Researcher: The target is DOPA 4,5-dioxygenase from Pseudomonadota, with this sequence: MKLDPEAIGEFHAHVYYDEASRPRAAALREAIVGRFGEAVRMGRWRDQPVGPHPQAMYQVVFPAALFGEIVPWLMASRDGLDVLVHPSSGLSDLLDHSAGAIWLGRSLSLDLSAFKREAAAD

The starting minibinder is: SPFDVDFPGSGKPSEKEMIALRRIHRKLERAVSRISLKLSKEKRKEANAFLNNFEDAVISGSFSMTPAEVDKLSKALLAYLKQ

The two are predicted to dock like this:
């Protein structure tokens, strides 16, 4: 199974934080809302690891058309926070979080086990 | 609002059911995203609340209804948003 670049209509960004960096993550969250407003969907604060994510994060959902604006802005504005950017392809969550992943800052070790089981169940 | 749904509950889906529920959630999220710029502010708020509440149930692994009922409500939401 292979990602189709013309079929990718949206992306997710995950802003990672811990207890010490949560104030910076909050400032970044407010900046994202202020600049991109209704063009993005802000997920909940997930203060405990959930799904593949090895630490606390929040998600930002944005359309592919915004990619060229929001990604460079995040590169400049992330304030040392690590950020995962990945497609939401609708084909494979495993590929979205592996081959499709972009890391701003350090890459974190994602727990892909549920996505591997999902892929095997196909 | 008929879409003020509370997905978290006491039911414990099997692993296969959870795979299906995660797929339904992502499919709905993608479909909403494709039309989100055309939605009114009120409809966008309803869709986001529905998706976030659904995600809460996915994360907890506990649902108030069956995967079939979740799928039916998700399709109904999407149809409503497209009106």
């Amino acid at each position: 199974m292979k990602l189709d670049p013309e079929a990718i209509g949206e992306f997710h960004a995950h802003v990672y934080y811990d207890e010490a960096s949560r104030p910076r993550a909050a400032a970044l969250r407010e900046a994202i809302v202020g600049r991109f407003g209704e063009a993005v969907r802000m997920g909940r604060w997930r203060d405990q690891p959930v799904g593949p994510h090895p630490q606390a994060m929040y998600q930002v959902v944005f359309p592919a058309a915004l990619f060229g604006e929001i990604v460079p802005w995040l590169m400049a504005s992330r304030d040392g926070l690590d950020v995962l950017v990945h497609p939401s392809s609708g084909l494979s969550d495993l590929l979205d979080h592996s081959a499709g992943a972009i890391w701003l800052g350090r890459s974190l070790s994602l727990d892909l086990s549920a996505f591997k089981r999902e892929a095997a169940a196909d | 609002s008929p879409f003020d749904v509370d997905f978290p509950g006491s039911g414990k889906p099997s692993e296969k059911e959870m795979i299906a529920l995660r797929r339904i959630h992502r499919k709905l999220e993608r479909a909403v995203s494709r039309i989100s710029l055309k939605l009114s502010k009120e409809k966008r708020k309803e869709a986001n609340a529905f998706l976030n509440n659904f995600e809460d149930a996915v994360i907890s692994g506990s649902f108030s209804m069956t995967p079939a009922e979740v799928d039916k409500l998700s399709k109904a939401l999407l149809a409503y948003l497209k009106q």

Modeller: Every structure and binding effect here is computed, not measured.

Researcher: The first trial is N53A, in the binder's second helix. What happens?

Modeller: Predicted binding is about level with the starting design, which remains the reference. Asn53 only grazes the target's Arg44, and alanine does the same, so the amide seems to contribute little.

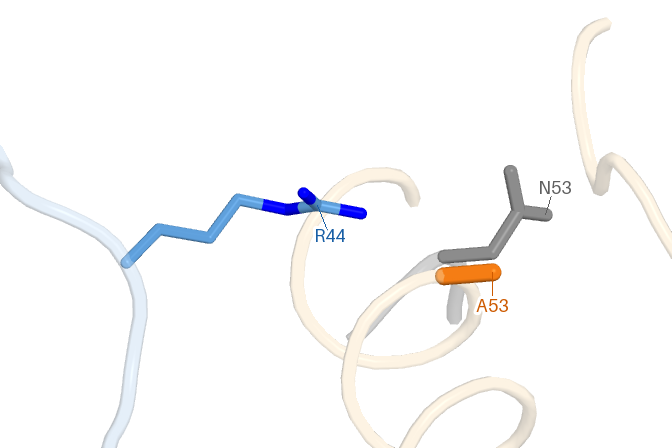
N53A beside target Arg44, with the old side chain gray, the new one orange and the target's residues blue. The close-ups each come from a single predicted structure, whose polar contacts are dashed; the text goes by what most predictions agree on, which may be fewer bonds.

Researcher: What about D56Y, a turn further along that helix?

Modeller: It is a far poorer predicted binder. Asp56 lies against the target's Arg44 and forms salt bridges with it and with target Arg46. The tyrosine variant cannot be placed reliably, so its contacts are unknown, but a bulky, neutral ring is plausibly a bad substitute for a carboxylate beside these arginines.

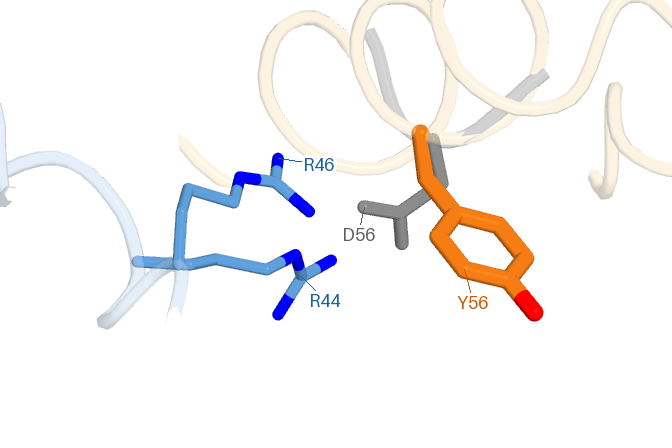
D56Y laid onto the earlier design's pose, with target Arg44 and Arg46.

Researcher: And D56N at the same position?

Modeller: That gives a poorer predicted binder. Asparagine still rests on target Arg44 and hydrogen-bonds to target Arg46, but the salt bridges are gone. Since the shape hardly changes, the negative charge appears to be what matters.

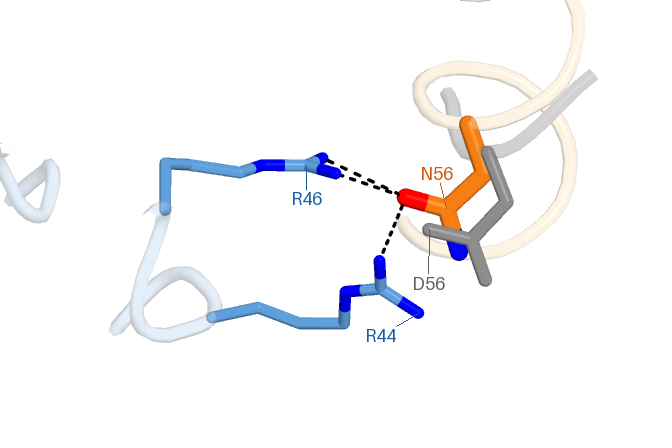
D56N with target Arg44 and Arg46.

Researcher: How does E29L fare, in the first helix?

Modeller: The variant is a poorer predicted binder. Glu29 hydrogen-bonds to the target's His12 and lies against its Arg41 in a salt bridge, though it also sits near the like charge of target Glu10. Leucine merely brushes Arg41, and binder Glu55 loses its bridge to target Arg46. The polar interactions seem worth more than any relief from repulsion.

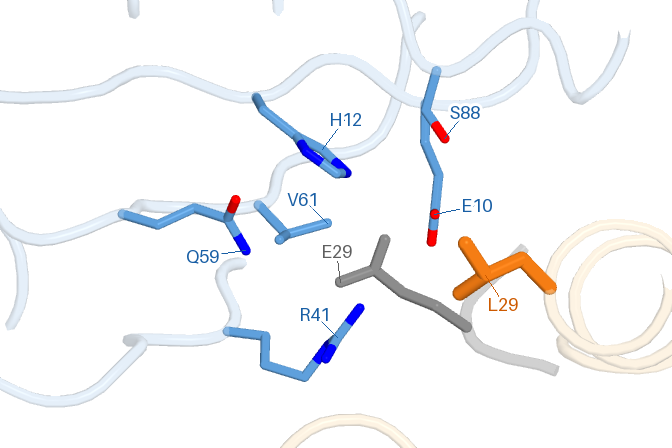
E29L among target residues including Glu10, His12 and Arg41.

Researcher: What does S62N do, in a binder loop?

Modeller: It leaves predicted binding essentially unchanged and is not kept. Neither serine nor asparagine makes lasting contact with the target. Some contacts shuffle elsewhere, with binder Glu55 switching from target Arg46 to Arg41, to no net effect.

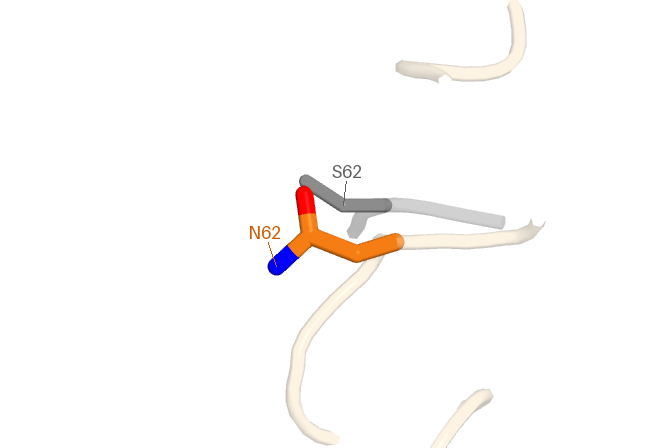
S62N, with no target residue near enough to be drawn.

Researcher: And N48H, in the second helix?

Modeller: This is a better predicted binder, and it becomes the reference. Histidine sits against target Arg41, as asparagine did. The new contacts arise elsewhere: binder Leu37 meets target Pro63, binder Arg44 hydrogen-bonds to the backbone of target Glu38, and binder Glu55 pairs with target Arg41. The ring may seat the helices more favorably, though that is an inference.

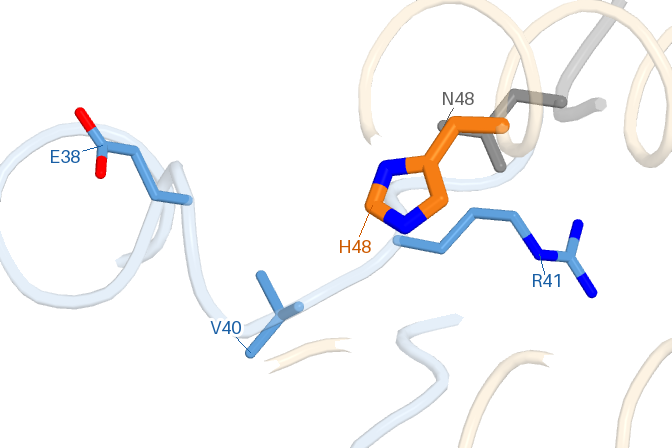
N48H with target Glu38, Val40 and Arg41.

Researcher: What comes of R44M, at the binder's own Arg44?

Modeller: A far poorer predicted binder results. The arginine holds target Glu38 through a salt bridge, a backbone hydrogen bond and close packing. With methionine the pose shifts, the new side chain lands on target Glu10, and binder Glu29 loses its hydrogen bond to target His12. That suggests the arginine helps keep the binder in register.

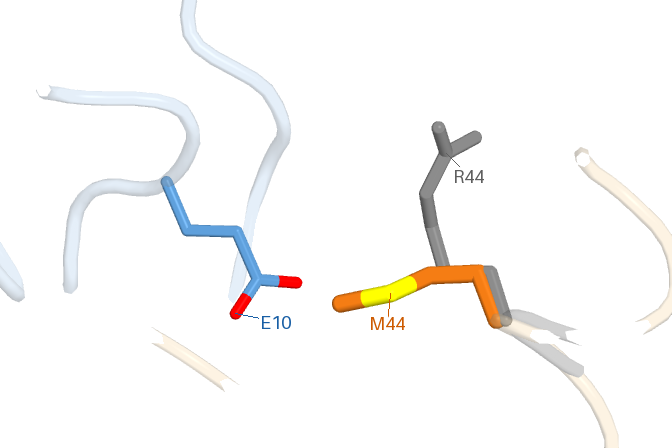
R44M with target Glu10, the old binder laid onto the new pose.

Researcher: How about I59M, toward the end of the second helix?

Modeller: It is neither a better nor a poorer predicted binder, so isoleucine stays. Both side chains lie against the target's Arg46 and Val50, and methionine also reaches its Met57. Meanwhile binder Leu37 lets go of target Ala39 and Pro63, which may offset the extra reach.

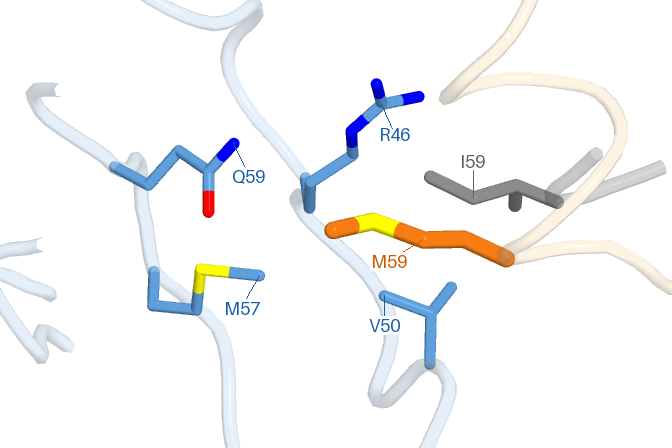
I59M with target Arg46, Val50, Met57 and Gln59.

Researcher: What is the effect of R26G, in the first helix?

Modeller: The mutation makes a better predicted binder and joins N48H in the reference. Arg26 leans on target Asp93 and forms a salt bridge with it, whereas glycine has no persistent contact. Binder Asn53 gains a hydrogen bond to target Arg44, but binder Arg44 loses its bond to the backbone of target Glu38. The contacts do not explain the gain, and glycine usually destabilizes a helix.

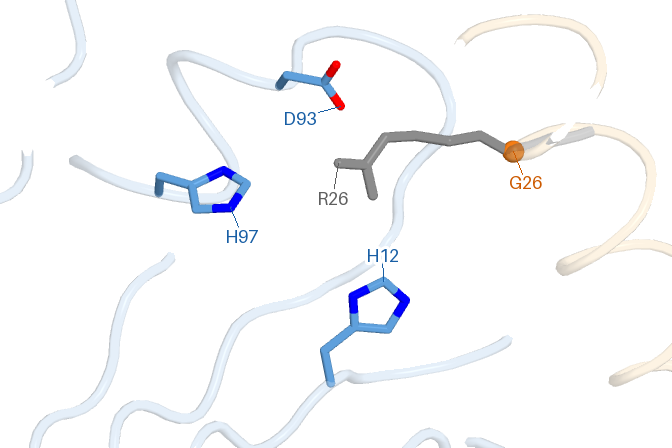
R26G with target His12, Asp93 and His97.

Researcher: What does E29L do on this reference?

Modeller: Here it yields a far poorer predicted binder. Glu29 now nestles against the target's Glu10, His12 and Val61, while keeping the His12 hydrogen bond and the Arg41 salt bridge. Leucine retains only Val61, and binder Asn52 loses its hydrogen bond to the backbone of target Met42. Nonpolar contact alone apparently cannot replace that network.

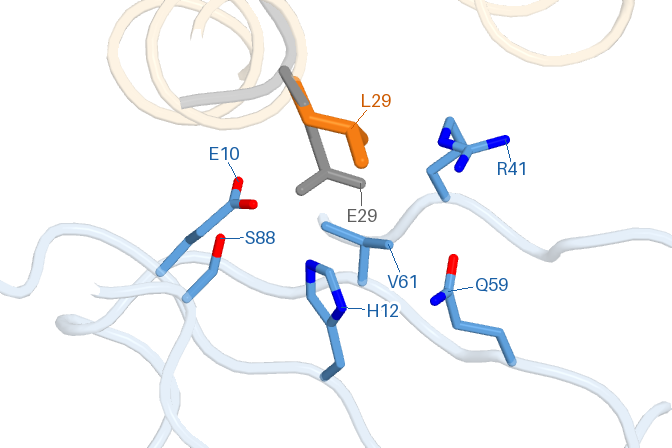
E29L among target residues including Glu10, His12, Arg41 and Val61.

Researcher: And R23Y, earlier in the same helix?

Modeller: The design becomes a much poorer predicted binder. Arg23 forms a salt bridge with target Asp122, which tyrosine cannot do. No dependable pose emerges for the variant, so the lost charge is only a possible cause.

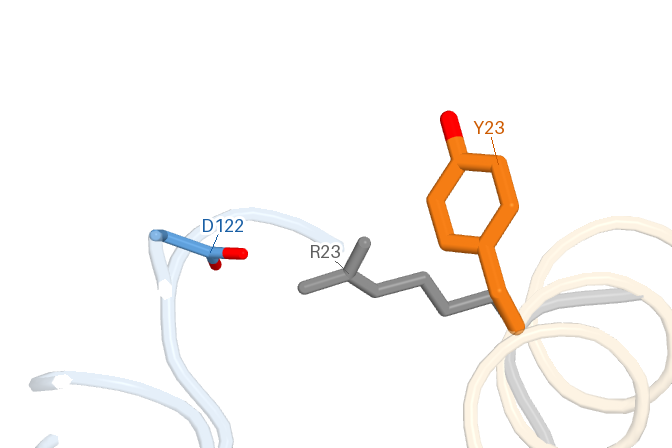
R23Y laid onto the earlier design's pose, with target Asp122.

Researcher: How does the charge reversal E29R turn out?

Modeller: It is a far poorer predicted binder. Arginine forms a salt bridge with target Glu10 and hydrogen-bonds to target His12 and Ser88, which looks attractive. However, it puts a positive charge beside target Arg41, the glutamate's former partner. Pairing with Arg41 seems to count for more than pairing with Glu10.

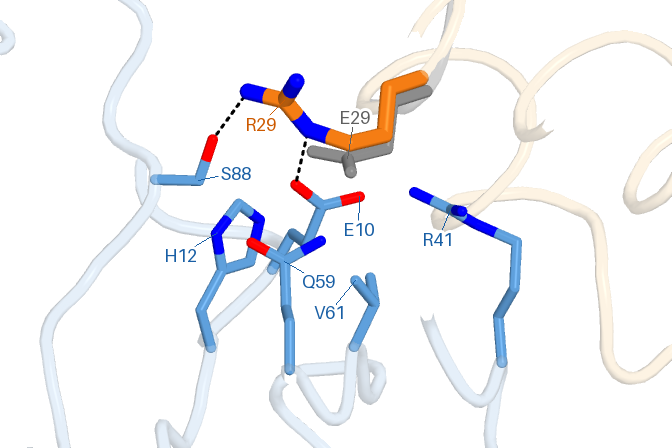
E29R among target residues including Glu10, His12, Arg41 and Ser88.

Researcher: What about E55Q, in the second helix?

Modeller: Predicted binding stays about the same, and the reference keeps glutamate. Glutamine preserves the hydrogen bond to target Gln59 but gives up the salt bridge to target Arg41. That bridge may be dispensable, or a new one between binder Arg23 and target Glu118 may compensate.

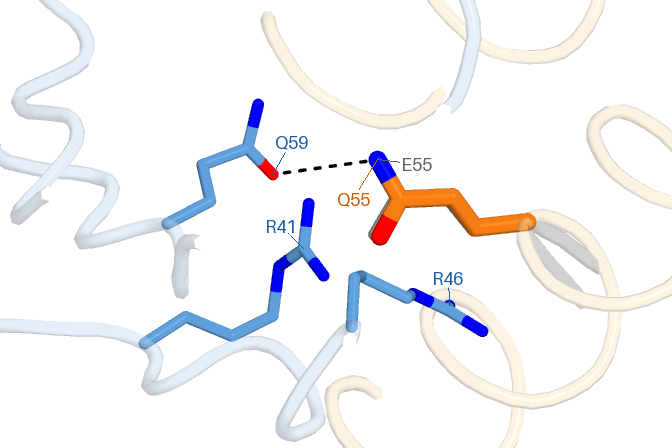
E55Q with target Arg41, Arg46 and Gln59.

Researcher: And L37Q, late in the first helix?

Modeller: The variant is a comparable predicted binder and is not carried forward. Leu37 touches the target's Ala39 and Pro63, while glutamine finds no stable partner. Salt bridges appear from binder Arg23 to target Glu118 and from binder Arg44 to target Glu38, perhaps balancing the lost nonpolar contact.

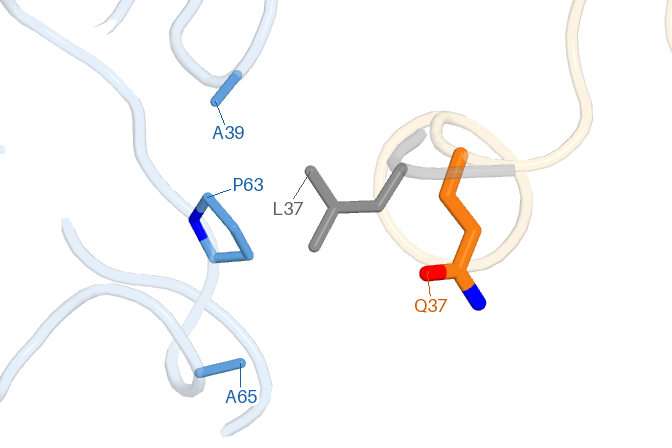
L37Q with target Ala39, Pro63 and Ala65.

Researcher: What happens with N52D, in the middle of the second helix?

Modeller: It produces a far poorer predicted binder. Asn52 hydrogen-bonds to target Arg41 and to the backbone of target Met42. Aspartate forms a salt bridge with Arg41, but in a different pose and without the backbone bond. Unlike asparagine, its side chain cannot donate a hydrogen bond, which may be what that backbone requires.

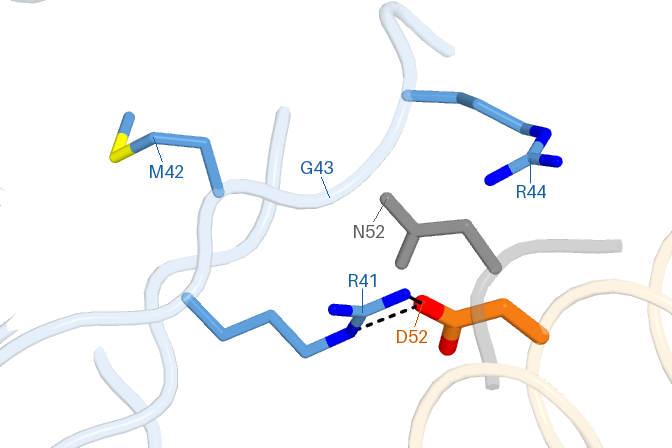
N52D with target Arg41, Met42, Gly43 and Arg44.

Researcher: And N52W?

Modeller: There is no real change in predicted binding, so asparagine stays. Tryptophan loses the hydrogen bond to target Arg41 but keeps the one to the Met42 backbone, and it settles against target Arg44. Its ring NH is a donor, consistent with the backbone bond mattering more than side-chain size.

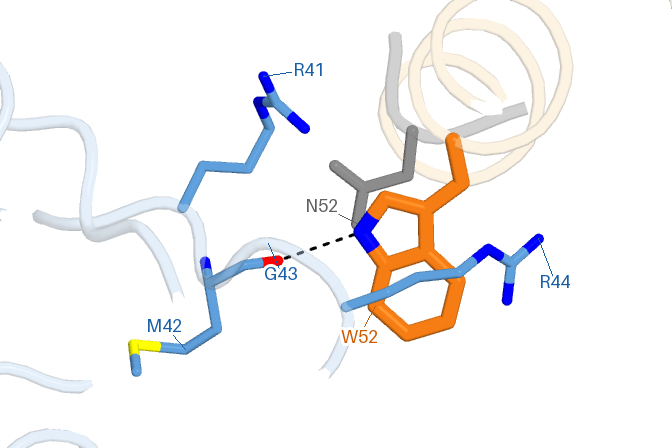
N52W with target Arg41, Met42, Gly43 and Arg44.

Researcher: Back in the first helix, what does E29Y do?

Modeller: Tyrosine makes it a much poorer predicted binder. The variant's placement is too uncertain for its contacts to be read. Like leucine and arginine, tyrosine lacks the carboxylate that links target His12 and Arg41, a likely common reason for their outcomes.

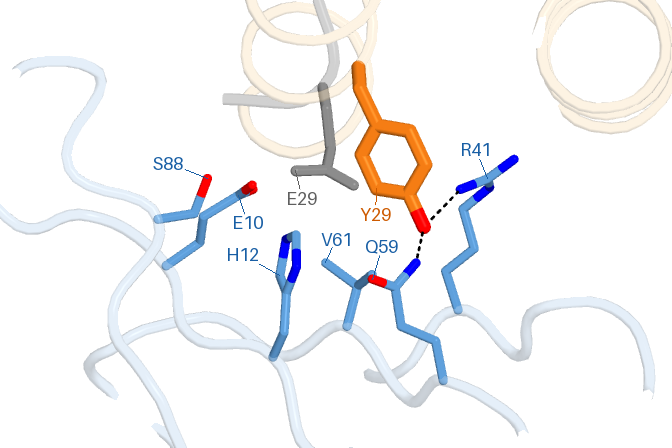
E29Y among target residues including Glu10, His12 and Arg41.

Researcher: How does N52Q compare with the reference?

Modeller: It comes out as a poorer predicted binder. Glutamine rests on target Arg44 but makes neither of asparagine's hydrogen bonds, to target Arg41 or the Met42 backbone. Its extra methylene probably carries the amide out of position. Of the replacements here, only tryptophan keeps the backbone bond, and only tryptophan holds level.

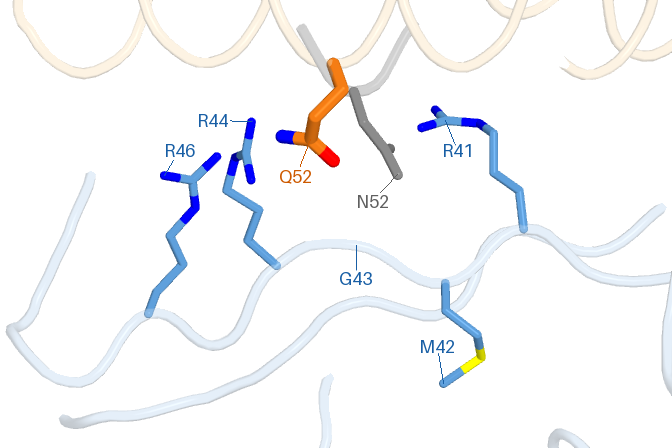
N52Q among target residues including Arg41, Met42 and Arg44.

Researcher: What about S36I, in the first helix?

Modeller: That is a better predicted binder, and it becomes the reference. Serine hardly reaches target Pro63, whereas isoleucine fits against it, and a branched hydrocarbon suits proline's nonpolar ring. Binder His48 also gains a hydrogen bond to the backbone of target Glu38, while binder Asn53 loses its bond to target Arg44. The added packing plausibly drives the gain.

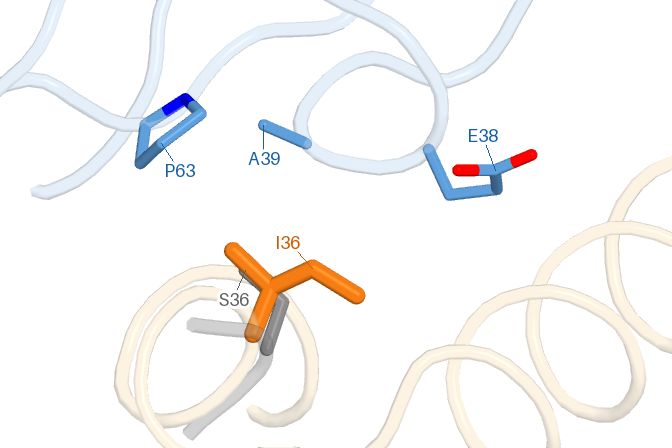
S36I with target Glu38, Ala39 and Pro63.

Researcher: Which design is best overall?

Modeller: The one carrying R26G+S36I+N48H, a far better predicted binder than the start, with a confidently modelled interface. Its sequence is: SPFDVDFPGSGKPSEKEMIALRRIHGKLERAVSRIILKLSKEKRKEAHAFLNNFEDAVISGSFSMTPAEVDKLSKALLAYLKQ

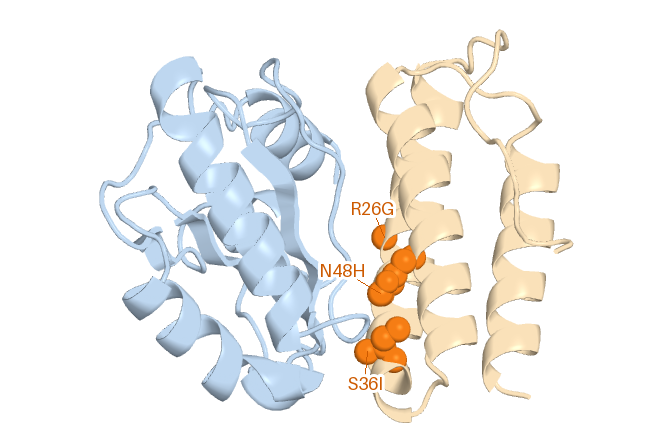
The whole final complex, with the target pale blue, the binder pale orange and the side chains that differ from the start as orange spheres.

Researcher: So what does this target want from a binder?

Modeller: The predictions favor acidic side chains facing the target's arginine-rich stretch. Binder position 29 does best with glutamate, joining target His12 and Arg41, and position 56 with aspartate, pairing with target Arg44 and Arg46. Position 52 appears to need a donor that reaches the backbone of target Met42, as asparagine and tryptophan do. Where the target is acidic, arginine is favored at binder positions 44 and 23, although Arg23's bridge to target Asp122 is not among the final contacts.

Around these, the predictions favor histidine at binder position 48, against target Glu38 and Arg41, isoleucine at 36, on target Pro63, and isoleucine or methionine at 59, on target Arg46 and Val50. Glycine is preferred to arginine at 26 for reasons that remain unclear, while binder positions 37, 53, 55 and 62 tolerate the mutations tried.

The changes to avoid in the binder, on these predictions, are removing the negative charge at 29 or 56, reversing it at 29, trading Arg23 for tyrosine or Arg44 for methionine, and putting aspartate or glutamine at 52, where even a close relative of asparagine loses the backbone hydrogen bond.